Side-chain swaps in a nanobody against a response regulator receiver protein

The binder covers a surface of helices and an adjoining loop, with both nonpolar and charged side chains, on a response regulator receiver protein from Alphaproteobacteria. The binder is a 113-residue nanobody (VHH), numbered sequentially along its chain. All structures and binding changes here are computed predictions, not experimental observations.

Target sequence: MGRALRIAVVVEDDRAVRDLAAAILEETDLQVVEVESGEEALYHLKQHAEEVELVFTDVRLPCLFDGVDLARAISTRWPWIKVVVTSGAPGDRLNHLPTSATYLPKPWSALDVLIAAERAGQAL

Starting nanobody: QVQLVESGGGLVQPGRSLRLSCAASGYTDIDDVMAWYRQAPGKQRELVASIDSDGYANYADSVKGRFTISRDNGKNTVYLQMNSLKPEDTAVYYCNVRIDDYWGQGTQVTVSS

Co-folded model of the target and the binder:
Amino acid sequence: MGRALRIAVVVEDDRAVRDLAAAILEETDLQVVEVESGEEALYHLKQHAEEVELVFTDVRLPCLFDGVDLARAISTRWPWIKVVVTSGAPGDRLNHLPTSATYLPKPWSALDVLIAAERAGQAL
Amino acid sequence: QVQLVESGGGLVQPGRSLRLSCAASGYTDIDDVMAWYRQAPGKQRELVASIDSDGYANYADSVKGRFTISRDNGKNTVYLQMNSLKPEDTAVYYCNVRIDDYWGQGTQVTVSS
Repeated sequence: MGRALRIAVVVEDDRAVRDLAAAILEETDLQVVEVESGEEALYHLKQHAEEVELVFTDVRLPCLFDGVDLARAISTRWPWIKVVVTSGAPGDRLNHLPTSATYLPKPWSALDVLIAAERAGQAL
Repeated sequence: QVQLVESGGGLVQPGRSLRLSCAASGYTDIDDVMAWYRQAPGKQRELVASIDSDGYANYADSVKGRFTISRDNGKNTVYLQMNSLKPEDTAVYYCNVRIDDYWGQGTQVTVSS
């Protein structure tokens, strides 16, 4: 069997939200990698992007590199990766999301997450 | 080869202003996020400000309202306008490109009477 790994990267600095998003996505066939910052996400992607199918990221991240910055980097460098961006209060940053990214407002349910992940996989 | 060269540092009195520049050469990824960090003697390097290719800026709380980051994509240059300088702003200031992780050598800023 030669099935490639299918990874979802969850990028969230709040542990409770990170654990919840990861638990929801683990109900799919994806293996979940959890990171706490956009920098950690980039580090993983630079080494493993061929195995990554989805990035699920909060807009607000530490270290002044936010989820919109991450989504833009992904859309340019790894355009096959699906991106879901979530926030409770995104402000003007949503205007800078790439058109390929899917926005999911907080609060969300498990179904909301799964629908958003499915929509990120479809052409708009 | 990518090089980042900072300039504009110096010795100034409290309450005065400085403008730092960072010129990038050999760098072709105009979509990168550019940032300024600083490191005071005996302290860890801290992120001061960042700016994306569209000009959207973020700031550390300690500098909000006093510092302004800007960029000129035509010149591959990022700027940090530092107003109302305080002695605690004394540090070596470093330019960084966030995604590809290149660093300059730094420029000293000293705020003292």

Each mutant is made from the parent, the best design so far, and compared with it. Swaps are always in the binder. The starting nanobody has no reliable placement on the target, so its contacts are unknown.

The first mutant carries D54N, which turns an acid in CDR2 into an amide of similar size. What follows for binding is a predicted impairment. The mutant has no reliable placement either, so contacts cannot say why the lost charge would matter.

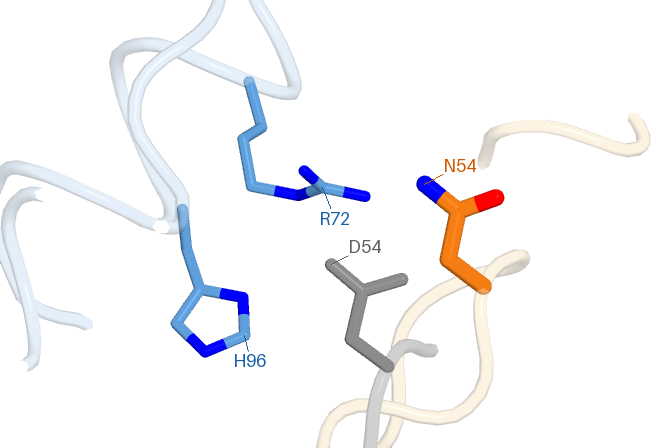
Swap D54N near target R72 and H96, with the old side chain gray, the new one orange and target residues blue, as in all close-ups. These views use one predicted model apiece and draw its polar contacts as dashes; the description keeps to bonds found in a majority of the models.

D54W puts a large aromatic ring at the same position. Against the parent, it is predicted to make a poorer binder. The position of the complex stays uncertain, and the swap is dropped.

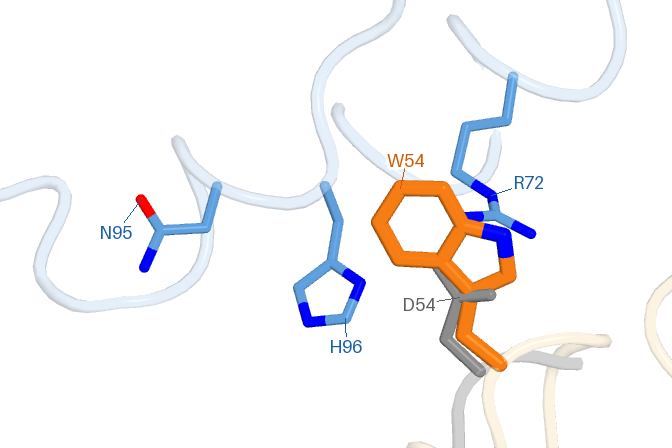
Swap D54W near target R72, N95 and H96.

D54R reverses the charge at this site and lengthens the side chain. The modelled grip on the target loosens. Again no dependable structure emerges, and the parent keeps D54.

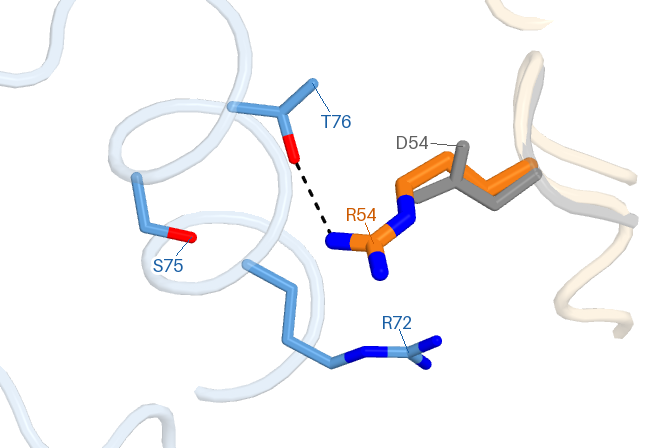
Swap D54R near target R72, S75 and T76, with the old binder laid onto the new pose.

The next mutant pairs Y56K in CDR2 with R98L in CDR3, adding a positive charge to one loop and removing one from the other. The pair is predicted to destabilize the complex. With no settled binding mode, neither swap can be singled out.

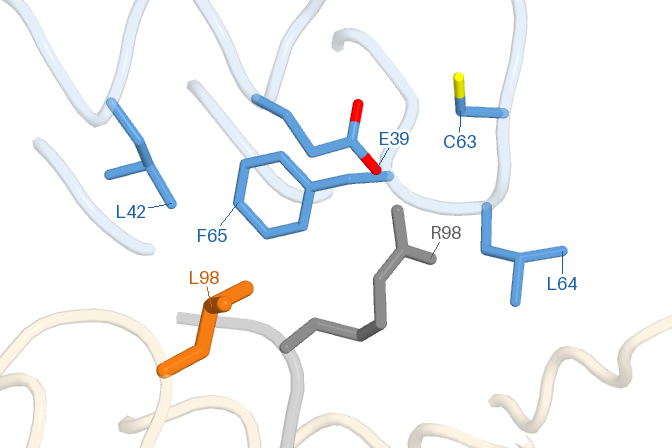
Swap R98L near target E39, L42, C63, L64 and F65.

N58Y replaces a small CDR2 amide with a phenol ring. The computed effect is impaired binding. The model cannot place this mutant with confidence, leaving the result unexplained.

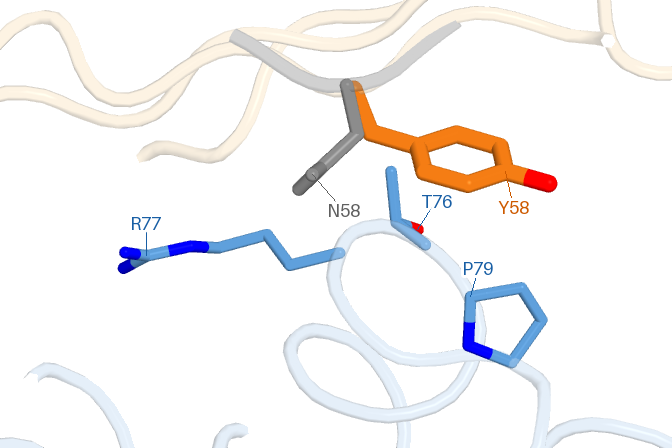
Swap N58Y near target T76, R77 and P79, with the old binder laid onto the new pose.

I99L moves the branch point of a nonpolar CDR3 side chain without changing its size. The result is a poorer predicted binder than the parent. Side-chain shape may matter here, although no trustworthy contacts are available to show how.

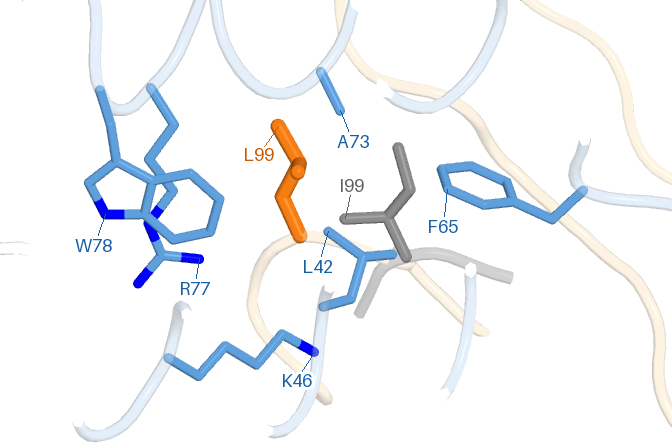
Swap I99L near target L42, K46, F65, A73, R77 and W78.

S50I exchanges a small CDR2 hydroxyl side chain for a branched hydrocarbon. The predicted grip neither tightens nor loosens appreciably. Placement remains uncertain, and the parent keeps S50.

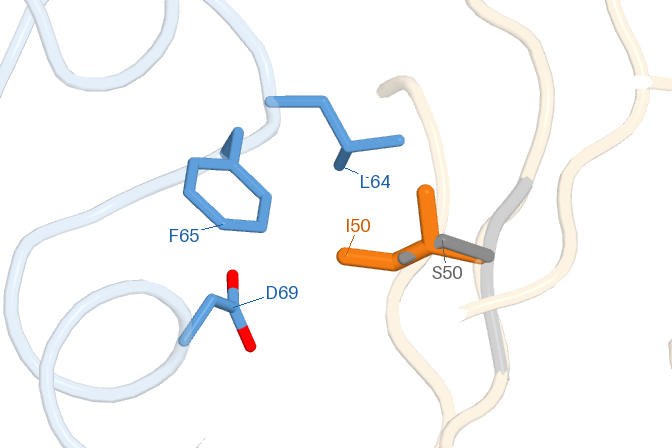
Swap S50I near target L64, F65 and D69, with the old binder laid onto the new pose.

Y56F removes a hydroxyl from CDR2 and is combined with I99L in CDR3. In the model, the combination destabilizes the complex. No clear pose results, and since I99L is unfavorable alone, the outcome says little about Y56F.

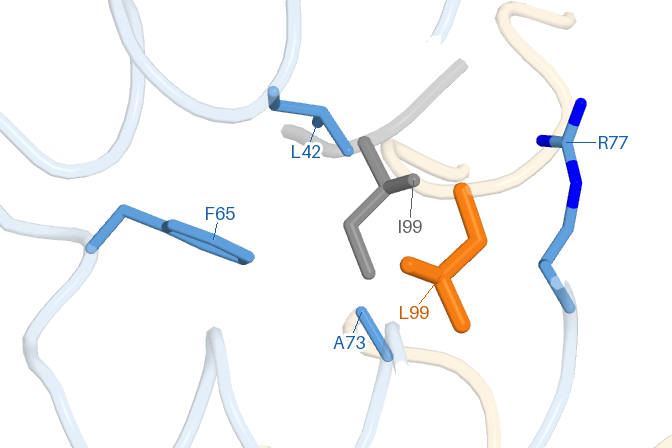
Swap I99L, from the double mutant, near target L42, F65, A73 and R77.

N58D and R98F together add an acid to CDR2 and trade a CDR3 base for an aromatic ring. Binding is expected to suffer. The mutant is more negatively charged, but without a credible pose the loss cannot be traced to charge or to either swap.

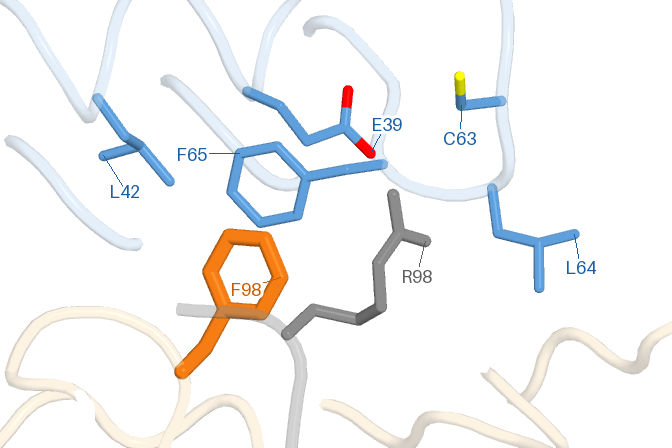
Swap R98F near target E39, L42, C63, L64 and F65.

Y56S shrinks the CDR2 tyrosine to a short side chain that still has a hydroxyl. Relative to the parent, this is predicted to be a weaker binder. Its contacts are unresolved, but the single swap suggests that a hydroxyl alone does not replace the tyrosine.

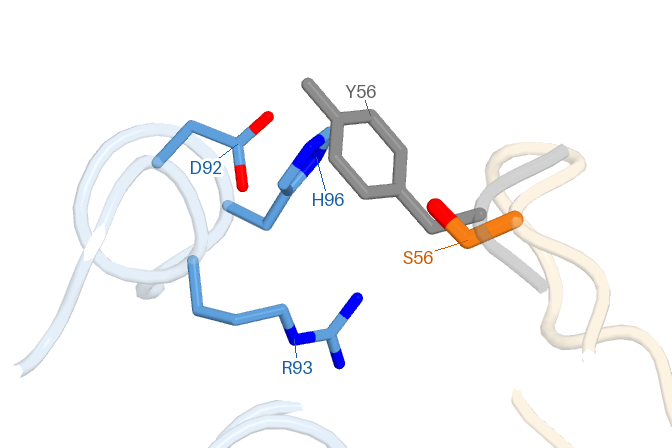
Swap Y56S near target D92, R93 and H96.

S53D places another acid in CDR2, between binder D52 and D54. The computed grip slackens. Crowded negative charges could disturb the loop, though there is no firm structure to check this against. The starting nanobody remains the parent.

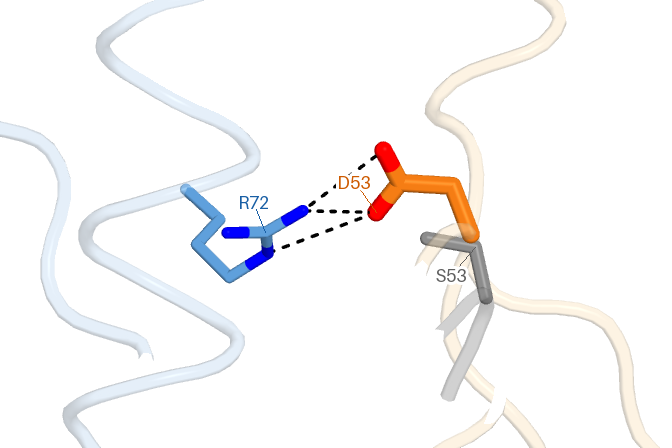
Swap S53D near target R72.

N58R in CDR2 and R98Y in CDR3 remove a positive charge from one loop and add one to the other. Together they are predicted to stabilize the complex, and the binder now takes a well-defined position. Binder R58 forms salt bridges with target D66 and D69, rests against target L64 and hydrogen-bonds to its backbone, although it also lies near the like charge of target R93. Binder Y98 hydrogen-bonds to target E39 and lies against that residue, L42 and F65.

A long, positive side chain plausibly suits the acids facing position 58, which would fit the poorer showing of mutants with tyrosine or aspartate there. Neither swap is tested alone, however, so the credit is shared. This mutant becomes the parent.

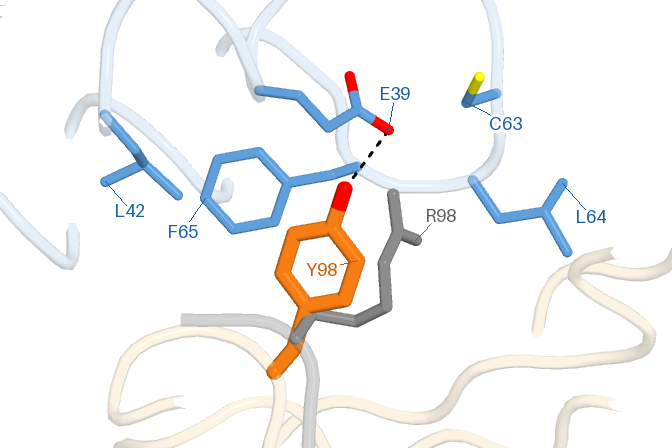
Swap R98Y near target E39, L42, C63, L64 and F65.

The next mutant combines D32F in CDR1 with Y56V in CDR2. In the parent, D32 forms a salt bridge with target R77, and Y56 lies against target R93. A large impairment of binding is predicted, and the defined pose is lost. Phenylalanine cannot pair with a charge, and valine offers an arginine much less surface than tyrosine does. Either loss could be responsible.

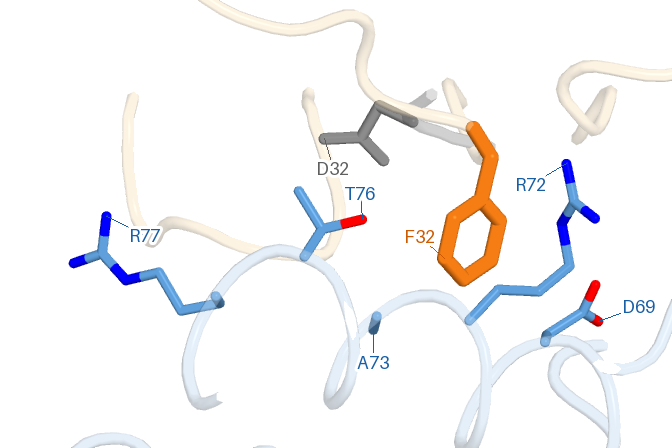
Swap D32F near target D69, R72, A73, T76 and R77.

D54F and I99G alter CDR2 and CDR3. The parent's D54 makes a salt bridge with target R72, and both touches and hydrogen-bonds to target H96. Its I99 nestles among target L42, F65, A73 and R77, with a backbone hydrogen bond to target K46. The mutant is predicted to be a far poorer binder and can no longer be placed reliably. Glycine probably empties a nonpolar contact site and loosens CDR3, but the polar contacts of D54 are removed too, so the cause is not isolated.

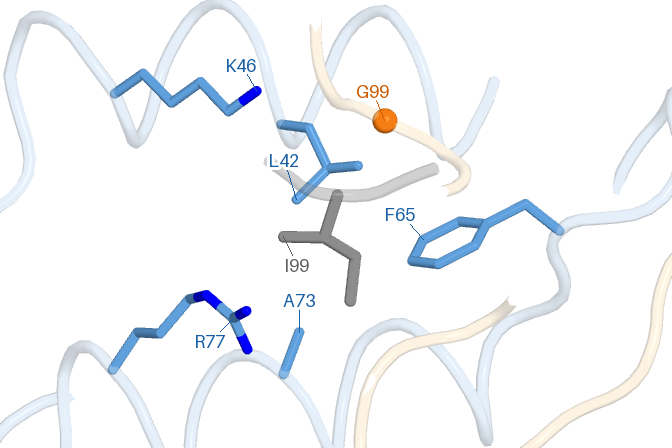
Swap I99G near target L42, K46, F65, A73 and R77, with the mutant laid onto the earlier design's pose.

D31I and D32N neutralize neighboring acids in CDR1. Binder D31 only grazes target T76, while D32 holds its salt bridge to target R77. The modelled grip loosens greatly, and no stable placement remains. Asparagine keeps roughly the shape of aspartate, so the missing charge opposite target R77 is a reasonable suspect. A contribution from D31I cannot be excluded.

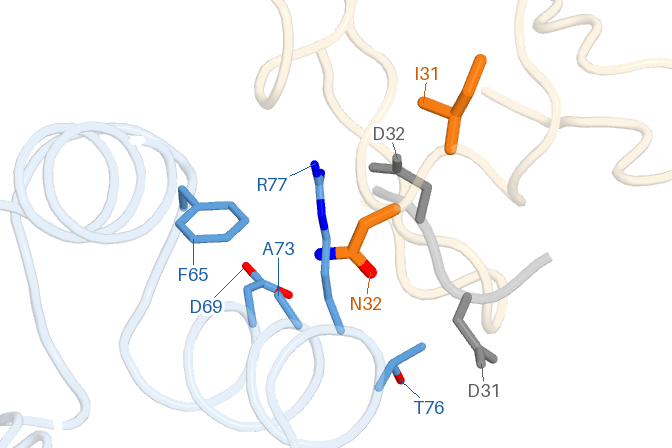
Swaps D32N and D31I near target F65, D69, A73, T76 and R77.

D54Y is made alone, replacing the CDR2 aspartate that pairs with target R72 and hydrogen-bonds to target H96. The swap is predicted to stabilize the complex. Binder Y54 gives up the salt bridge, but hydrogen-bonds to target R72 and lies against both R72 and H96.

Flat aromatic rings pack well on arginine and histidine, and a ring with a hydroxyl may be the right size and polarity for this spot. Aromatic character alone is not shown to be enough: tryptophan fares worse in the starting nanobody, and phenylalanine appears only alongside I99G. The asparagine and arginine mutants also come from the starting nanobody, so none is a direct comparison. Y54 joins R58 and Y98 in the new parent.

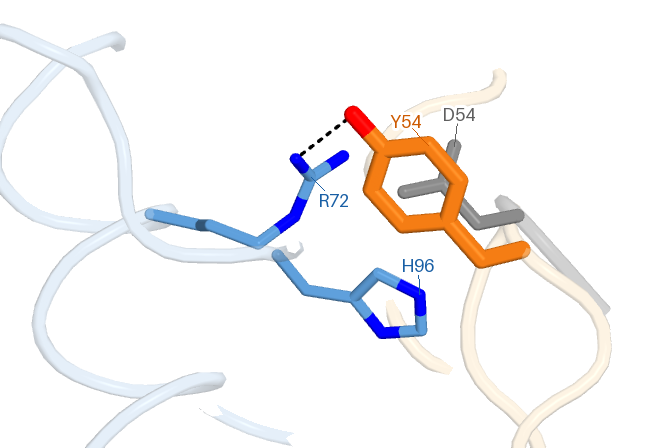
Swap D54Y near target R72 and H96.

Y56E in CDR2 is paired with D100S in CDR3. In the parent, Y56 rests on target R93, and D100 forms a salt bridge with target R77. What follows is a large predicted loss of binding, with no convincing pose. Any attraction between the glutamate and target R93 apparently fails to offset the loss of the ring and the salt bridge, whose separate costs are unknown.

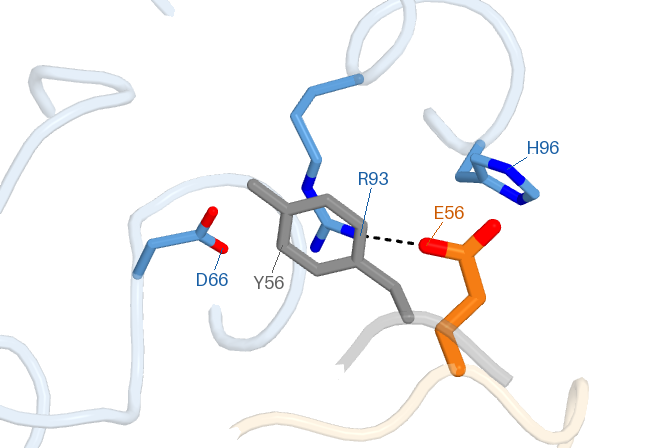
Swap Y56E near target D66, R93 and H96.

I30S in CDR1 is paired with Y98R, which restores the starting residue in CDR3. In the current parent, I30 has no lasting contact with the target, and Y98 lies against target L42 and F65. The mutant is predicted to be a far better binder and becomes the parent. Binder R98 forms a salt bridge with target E39, hydrogen-bonds to the backbone of target C63 and L64, and still packs against target F65. The binder's framework residue L47 also gains contact with target C63, while S30 stays clear of the target.

Arginine likely suits this site because its charged tip can engage an acid and backbone carbonyls while its stem covers nonpolar surface. That agrees with the poorer results for mutants carrying leucine or phenylalanine here, and suggests that the earlier paired gain owed more to N58R than to R98Y. Still, I30S could act indirectly through the shape of CDR1, and the swaps are not separated.

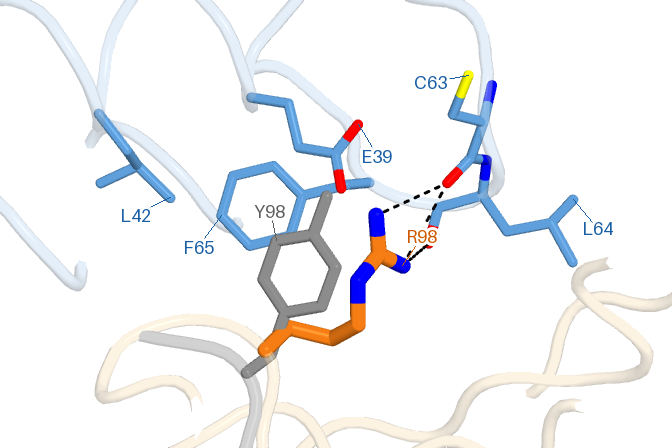
Swap Y98R near target E39, L42, C63, L64 and F65.

This last mutant is the best design overall. It differs from the start by I30S, D54Y and N58R, has a confidently modelled interface, and is predicted to bind far better.

Final nanobody: QVQLVESGGGLVQPGRSLRLSCAASGYTDSDDVMAWYRQAPGKQRELVASIDSYGYARYADSVKGRFTISRDNGKNTVYLQMNSLKPEDTAVYYCNVRIDDYWGQGTQVTVSS

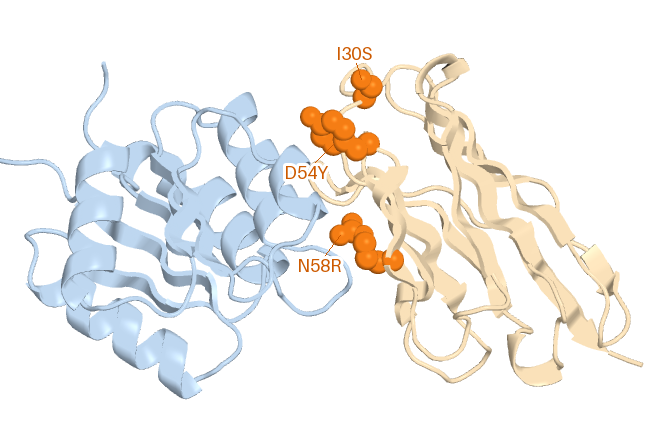
The final complex, with the target pale blue, the binder pale orange and side chains that differ from the start as orange spheres.

For this target, the predictions favor nonpolar packing flanked by matched charges. Binder I99 sits among target L42, F65, A73 and R77, while binder V33 covers target F65 and D69, and binder L47 covers target C63 and L64. Arginine is favored at binder position 58, facing target D66 and D69, and at position 98, facing target E39. Both also hydrogen-bond to the backbone of the target loop around L64, as does binder S50. R98 alone is not enough, since the starting nanobody already has it.

The target's basic residues are met by acids and tyrosines. Binder D29, D32 and D100 pair with target R77, binder D31 with target R72, and binder D52 with target R93, although D52 also lies near the like charge of target D69. Binder Y54 packs on target R72 and H96, binder S53 hydrogen-bonds to target R72, and binder Y56 rests on target R93. Several of these roles come from the modelled structure alone and are not tested by single swaps.

The predictions argue against changing I99, even to leucine, replacing Y56, adding an acid at binder position 53, or removing the acids that face target R77. Much of that evidence comes from paired swaps or from designs without a reliable pose, so it is firmer for the overall pattern than for any one position.